# Designing a minibinder against a creatinase N-terminal domain-containing protein

The target was a creatinase N-terminal domain-containing protein from Rhodobacterales.

Target sequence: MLENVGTDEASANRLMALRTIIDASGASAACLTEIETIEFYTGLELSGPASDSVLLVTADQASLIVPEAGQIAQQRAASVAIIPQSLGTTWTYIGEMIGPGRTIGVQAGAMDAVSGDALRAGLTPGDVIDLTDAITRQIRALSEPD

Starting binder sequence: MKEKLIDAVLEVIEEMNAGENQFENAKKVLRRQYEKMSEEELLETLRAILIYDEEKYEEIIYALEN

Modelled complex:
Amino acid sequence: MLENVGTDEASANRLMALRTIIDASGASAACLTEIETIEFYTGLELSGPASDSVLLVTADQASLIVPEAGQIAQQRAASVAIIPQSLGTTWTYIGEMIGPGRTIGVQAGAMDAVSGDALRAGLTPGDVIDLTDAITRQIRALSEPD
Amino acid sequence: MKEKLIDAVLEVIEEMNAGENQFENAKKVLRRQYEKMSEEELLETLRAILIYDEEKYEEIIYALEN
């Protein structure tokens, strides 16, 4: 069983590194939907490939919006707020959190058309930009042994 | 009753987040969302959050009824 106590500092460092990508791109927030990426930045173990979780990262907050929060509640992640949402309300919630007209960073290759449409409907963004290459390079750099 | 149930759901979510200072904005959004929900929907939400902690769910329901 994986314990998360020692990962709070690691996830905080990884989230700060993600924020440098967000800032450099000009995005106001990133909405990440790829489970392996979410697990990397949060240190959480998400169950199953059918997780419809979204990691929302802004300059001063990080929230994991999850449809089945009860199982995640057994894992401690002090750097990431755990926000329960149903499958149908996730993007509306995010839109309420950040407001319309923002530039939103995503991993375009990891986001299917249905999710992309839901993001645009819920967030009403001014622009959506692709952070895939920057995130891939960062994960590679942070995963390399020194 | 509904307002107390909303408070209970928010408290469970807040405890899950270990008192993270930046939860206040999320709490405001969640409260607006929950105010639009029925008591039945709120009870389903509470049960879903506490699916692995039935004892806490029952404690909360008992407290709300008494």

Every structure and binding outcome described here was predicted by computation, not measured.

1. Carrying Ala26→Pro, the binder was predicted to bind about as well as the parent sequence. In the binder's second helix, Ala26 rested against the target's Met97. Proline kept that contact and also reached the target's Gln61 and Ile83, but the wider footprint brought no evident benefit, and alanine stayed.

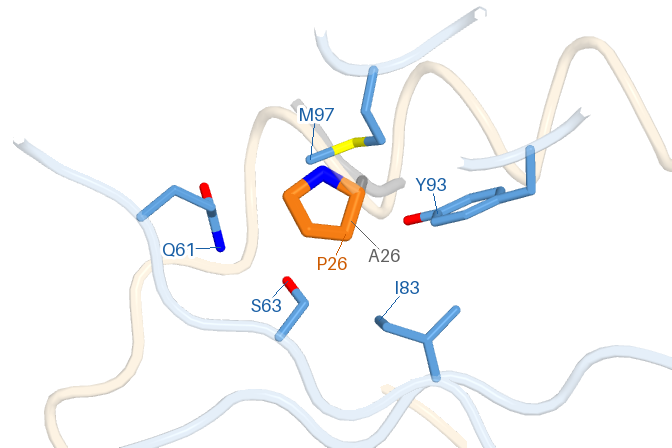
Ala26→Pro near the target's Gln61, Ser63, Ile83, Tyr93 and Met97, with the old side chain gray, the new one orange and target residues blue. The close-ups each come from a single predicted structure, whose polar contacts are dashed; the description keeps to bonds found in a majority of the models.

2. The Thr45→Arg variant looked like neither a better nor a worse binder in the predictions. Thr45, in the third helix, had no consistent contact with the target. Arginine only grazed the target's Pro84, Gln85, Ser86 and Thr89, perhaps too flexible to settle there. Binder Met16 picked up the target's Ala69, but the edit was dropped.

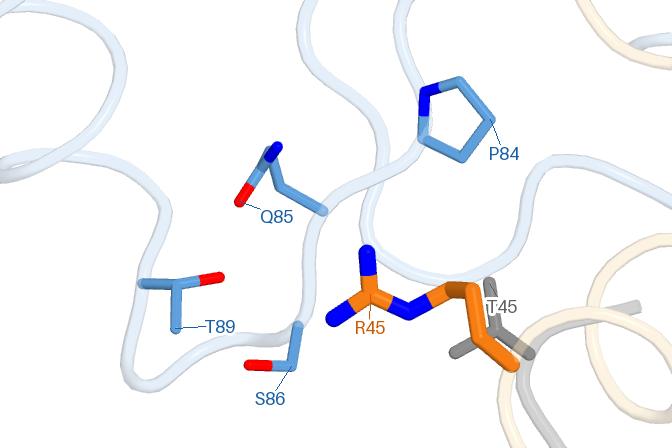
Thr45→Arg beside the target's Pro84, Gln85, Ser86 and Thr89.

3. The predicted affinity with Ile51→Val roughly equaled that of the parent sequence. Both residues, in a binder loop, merely brushed the target's Gly70, so removing a carbon probably sacrificed little. Isoleucine remained.

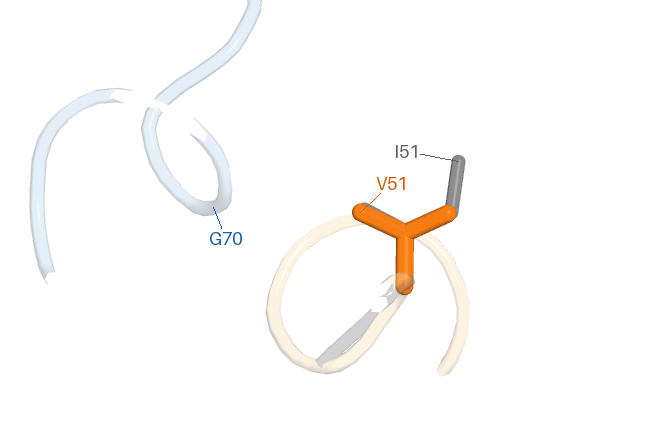
Ile51→Val beside the target's Gly70.

4. For Tyr52→Phe, the computed binding verdict was neutral. In the same loop, tyrosine lay against the target's Gly70 and Gln71. Phenylalanine kept Gln71, while binder Ile51 took over Gly70. The hydroxyl appeared dispensable, though the edit was not adopted.

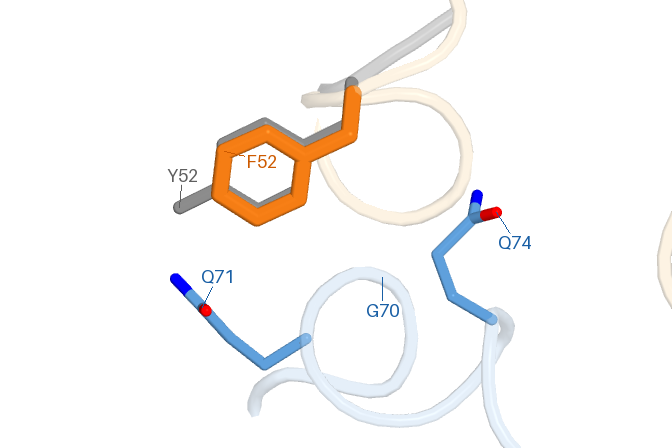
Tyr52→Phe near the target's Gly70, Gln71 and Gln74.

5. Carrying Ala18→Tyr, Glu20→Gln and Leu30→Tyr, the binder was predicted to be far weaker than the parent sequence, with no reliable placement on the target. The binder's loop residues Ala18 and Glu20 had made little or no contact, whereas Leu30, in the second helix, had sat against the target's Tyr93. A larger, more polar side chain may have crowded that patch, but the three edits could not be judged separately. All were discarded.

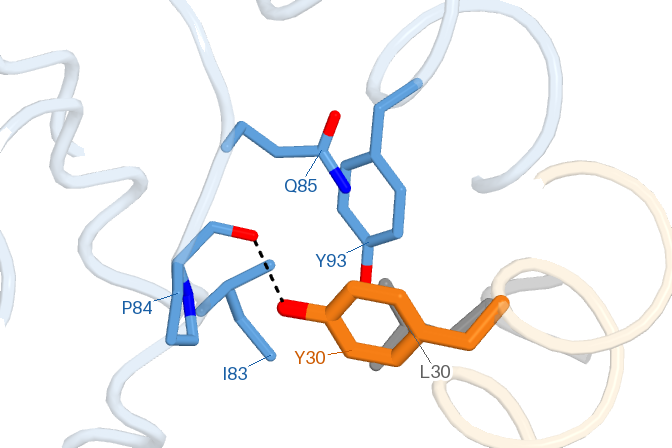
Leu30→Tyr near the target's Ile83, Pro84, Gln85 and Tyr93.

6. The Gln22→Ala variant looked, in the model, about as good a binder as the parent sequence. In the second helix, glutamine had skimmed the target's Gln61, and alanine settled against it. The amide seemed to contribute little, and the edit was not kept.

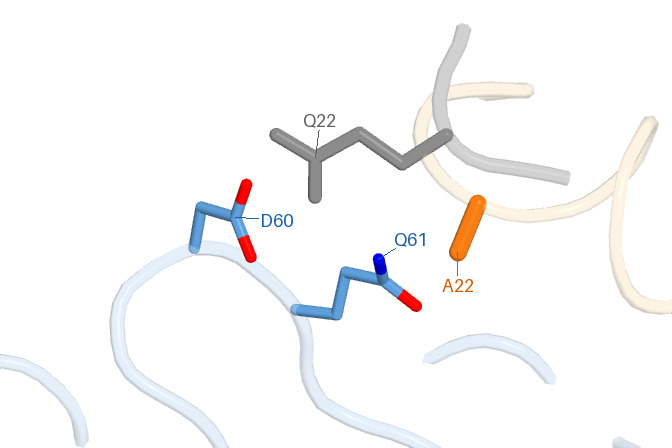
Gln22→Ala beside the target's Asp60 and Gln61.

7. The affinity computed for Ala48→Thr was level with that of the parent sequence. This third-helix position lightly touched the target's Gly70, and threonine added only a faint contact with the target's Pro67. There was apparently room but little to gain, and alanine stayed.

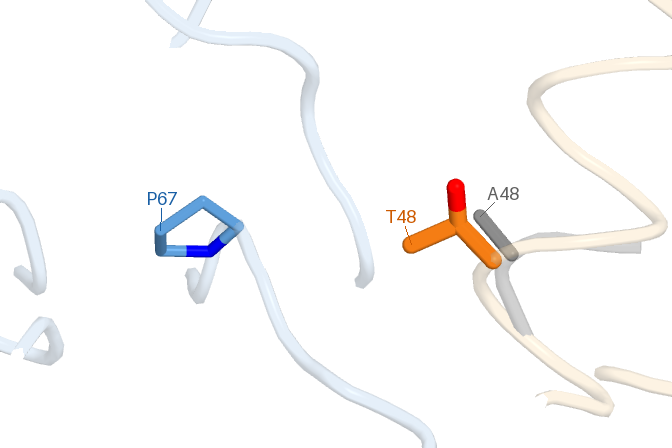
Ala48→Thr beside the target's Pro67.

8. For Ile51→Asn, the predicted verdict was again neutral. Asparagine exchanged a slight touch on the target's Gly70 for firmer contact with its Gln71, which binder Tyr52 lost. Binder Met16 traded the target's Ile82 for Ala69. Position 51 thus seemed to accept polar and nonpolar residues alike, and the parent sequence stood.

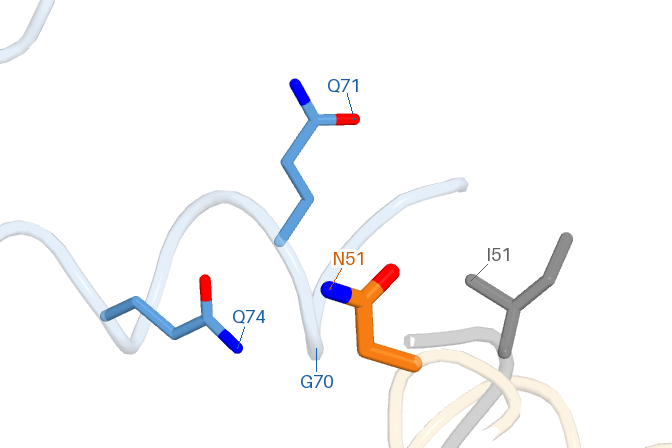
Ile51→Asn near the target's Gly70, Gln71 and Gln74.

9. Carrying Gln22→Leu, the binder was predicted to be stronger than the parent sequence. A glancing contact with the target's Gln61 became one with its Ile83. Binder Phe23 lost Ile83, and binder Ile51 closed on the target's Gly70. A sizable hydrophobic side chain might suit this neighborhood, since alanine had not helped, but such small contact changes did not really explain the gain. The variant became the parent sequence.

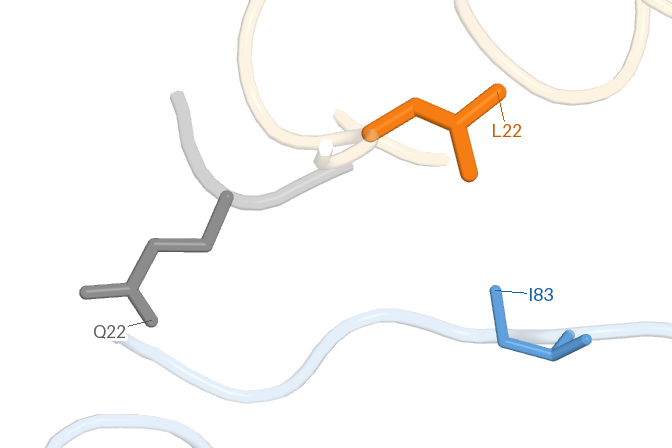
Gln22→Leu beside the target's Ile83, with the old binder laid onto the new pose.

10. The variant with Ile13→Arg, Leu30→Phe and Gln33→Asn looked like a far worse binder in the predictions, which gave no trustworthy complex. Previously, first-helix Ile13 had lain against the target's Pro84, Leu30 had met its Tyr93, and Gln33 had hydrogen-bonded to its Gln85. Charge at a nonpolar contact, a bulky ring or a shortened hydrogen-bonding arm could each have been responsible. None was retained.

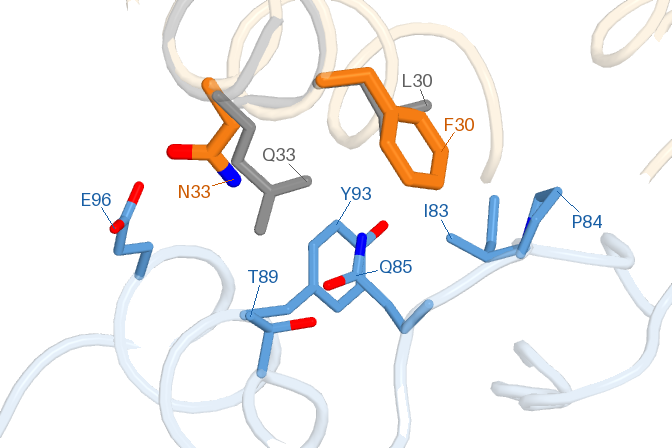
Leu30→Phe and Gln33→Asn, laid onto the earlier pose, near the target's Ile83, Pro84, Gln85, Thr89, Tyr93 and Glu96.

11. The predicted affinity with Gln33→Pro trailed that of the parent sequence by a wide margin, and no dependable pose emerged. Proline could not supply glutamine's hydrogen bond to the target's Gln85. Lacking a backbone NH, it may also have disrupted the second helix, so the loss could not be blamed on that bond alone. Glutamine stayed.

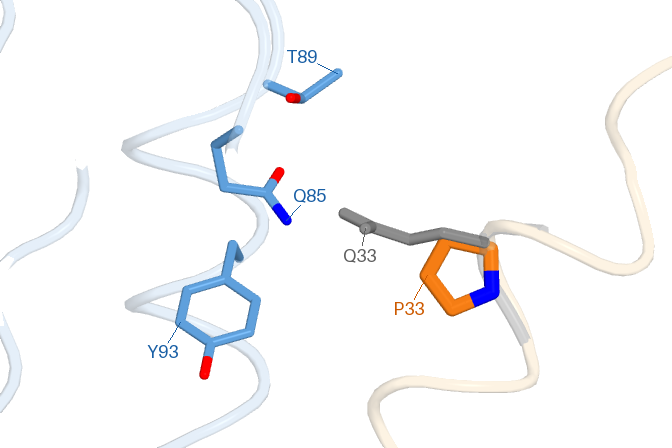
Gln33→Pro, laid onto the earlier pose, near the target's Gln85, Thr89 and Tyr93.

12. For Thr45→His, the computed binding verdict was favorable. Where threonine had made no lasting contact, histidine nestled against the target's Pro84 and Gln85. Binder Gln33 gained the target's Tyr93, while binder Ile51 lost its hold on Gly70. A compact, rigid ring plausibly fitted this surface better than the long arginine had. His45 was carried forward.

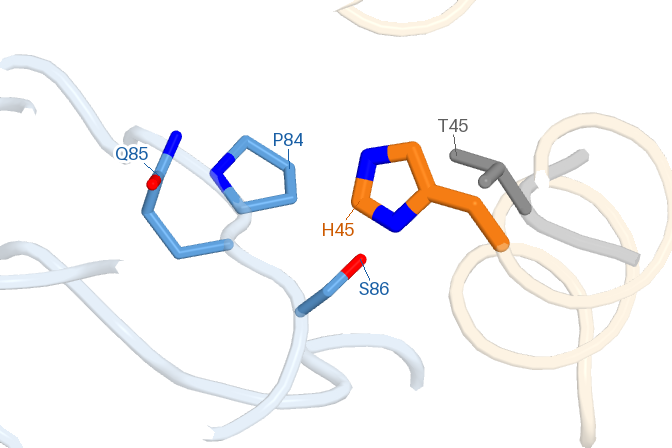
Thr45→His beside the target's Pro84, Gln85 and Ser86.

13. Carrying Ala26→Pro, His45→Arg and Glu54→Pro, the binder was predicted to be weaker than the parent sequence. Pro26 kept the target's Met97 and added a backbone hydrogen bond to its Tyr93, but Arg45 only skimmed the Pro84 and Gln85 that histidine had engaged. Fourth-helix position 54 had no consistent target contact either way. Binder Met16 lost the target's Pro84, Gln33 lost Tyr93, and Asn25 moved its hydrogen bond from the target's Gln61 to the Met97 backbone. Losing histidine was a plausible cause, though proline in the fourth helix might also have hurt. The set was dropped.

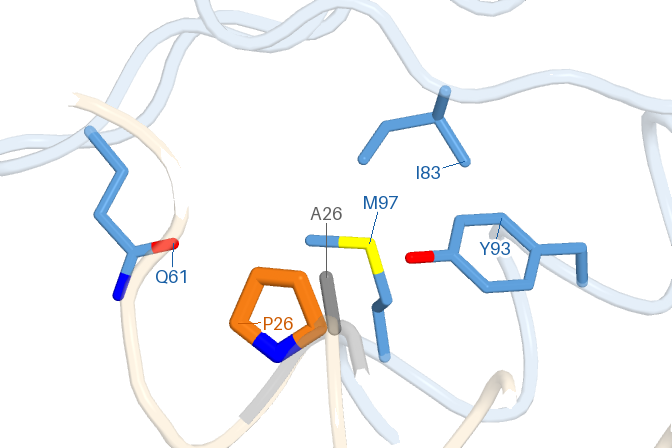
Ala26→Pro near the target's Gln61, Ile83, Tyr93 and Met97.

14. The variant with Glu20→Ser, Ala26→Pro and Tyr52→Asp looked like a better binder in the predictions. The pose shifted, and Pro26 lay against the target's Ile83 as well as Met97, with a backbone hydrogen bond to its Tyr93. Position 20 remained without steady contact, and Asp52 only brushed the target's Gln71, which tyrosine had pressed against. Binder Leu22 gained the target's Ser79 and Val80, and binder His45 hydrogen-bonded to its Glu68. Binder Met16, Asn25 and Gln33 gave up contacts with the target's Ile82, Gln61 and Tyr93, respectively. Proline alone had been neutral earlier, so no single edit could be credited. All three entered the parent sequence.

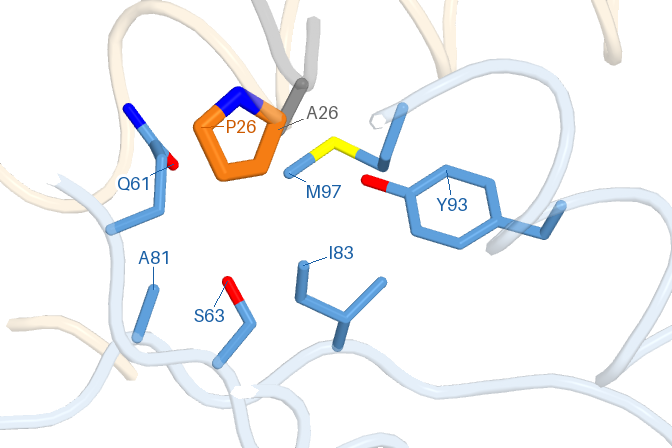
Ala26→Pro near the target's Gln61, Ser63, Ala81, Ile83, Tyr93 and Met97.

15. The affinity predicted for Pro26→Gln fell below that of the parent sequence. Glutamine kept the target's Ile83 and Met97 and hydrogen-bonded to its Ser63, but the backbone bond to Tyr93 vanished. The Met16, Asn25 and Gln33 contacts lost in the previous trial returned, while binder Leu22 left the target's Ser79 and Val80. This suggested that proline helped maintain the shifted pose, and it was retained.

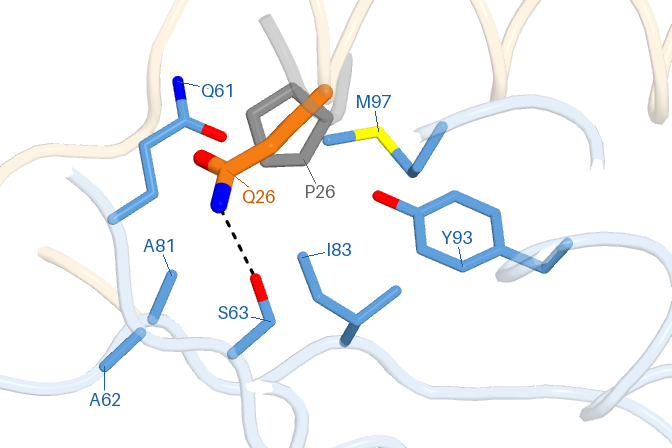
Pro26→Gln near the target's Gln61, Ala62, Ser63, Ala81, Ile83, Tyr93 and Met97.

16. For Asn17→Met, Asn25→Tyr and Lys36→Tyr, the predicted verdict was strongly unfavorable, with no credible pose. First-helix Asn17 had rested on the target's Ala81 and Ile82 and hydrogen-bonded to the Ile82 backbone. In the second helix, Asn25 had only grazed the target's Gln61 and Met97, and Lys36 its Glu96. Methionine could not replace the amide's bond, but either bulky tyrosine might also have interfered. All three edits were discarded.

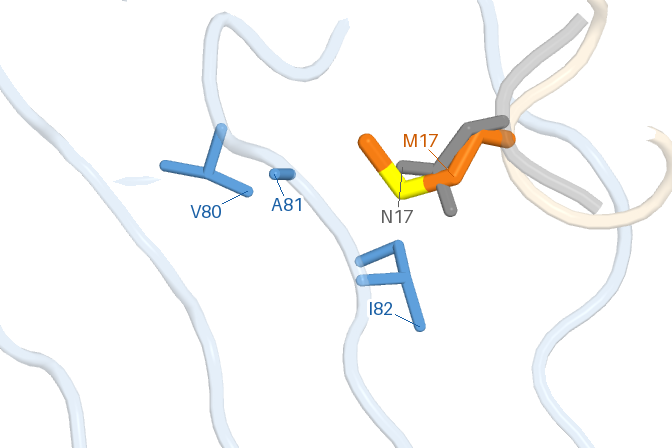
Asn17→Met, laid onto the earlier pose, beside the target's Val80, Ala81 and Ile82.

The best design came from trial 14 and carried Glu20→Ser, Gln22→Leu, Ala26→Pro, Thr45→His and Tyr52→Asp. It was predicted to bind far better than the starting binder, with a confidently modelled interface.

Final binder sequence: MKEKLIDAVLEVIEEMNAGSNLFENPKKVLRRQYEKMSEEELLEHLRAILIDDEEKYEEIIYALEN

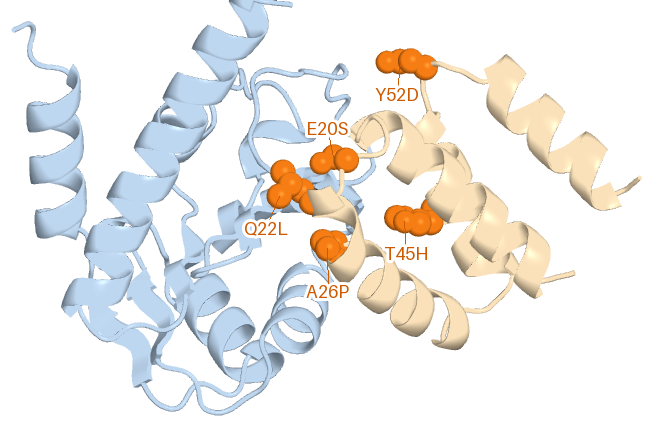
The final complex, with the target pale blue, the binder pale orange and side chains that differ from the start shown as orange spheres.

The predictions favored nonpolar cover over the target's Ala81–Gln85 strand and its helical Tyr93 and Met97. Binder Ile13, Met16 and Ile49 surrounded the target's Pro84, while Val29 and Leu30 lay on its Tyr93, although none of these was tested alone. They also favored leucine at binder position 22, near the target's Ser79 and Val80, and, in the final pose, proline over glutamine at 26.

The favored polar side chains were binder Asn17 for the target's Ile82 backbone, Gln33 for its Gln85, and His45 for its Glu68 and Pro84. Binder positions 48, 51 and 52 appeared tolerant. The predictions argued against proline at 33 and against trading His45 for arginine. Less certainly, because these edits came in groups, they discouraged charge at 13, aromatic rings at 30 and removing the amide at 17.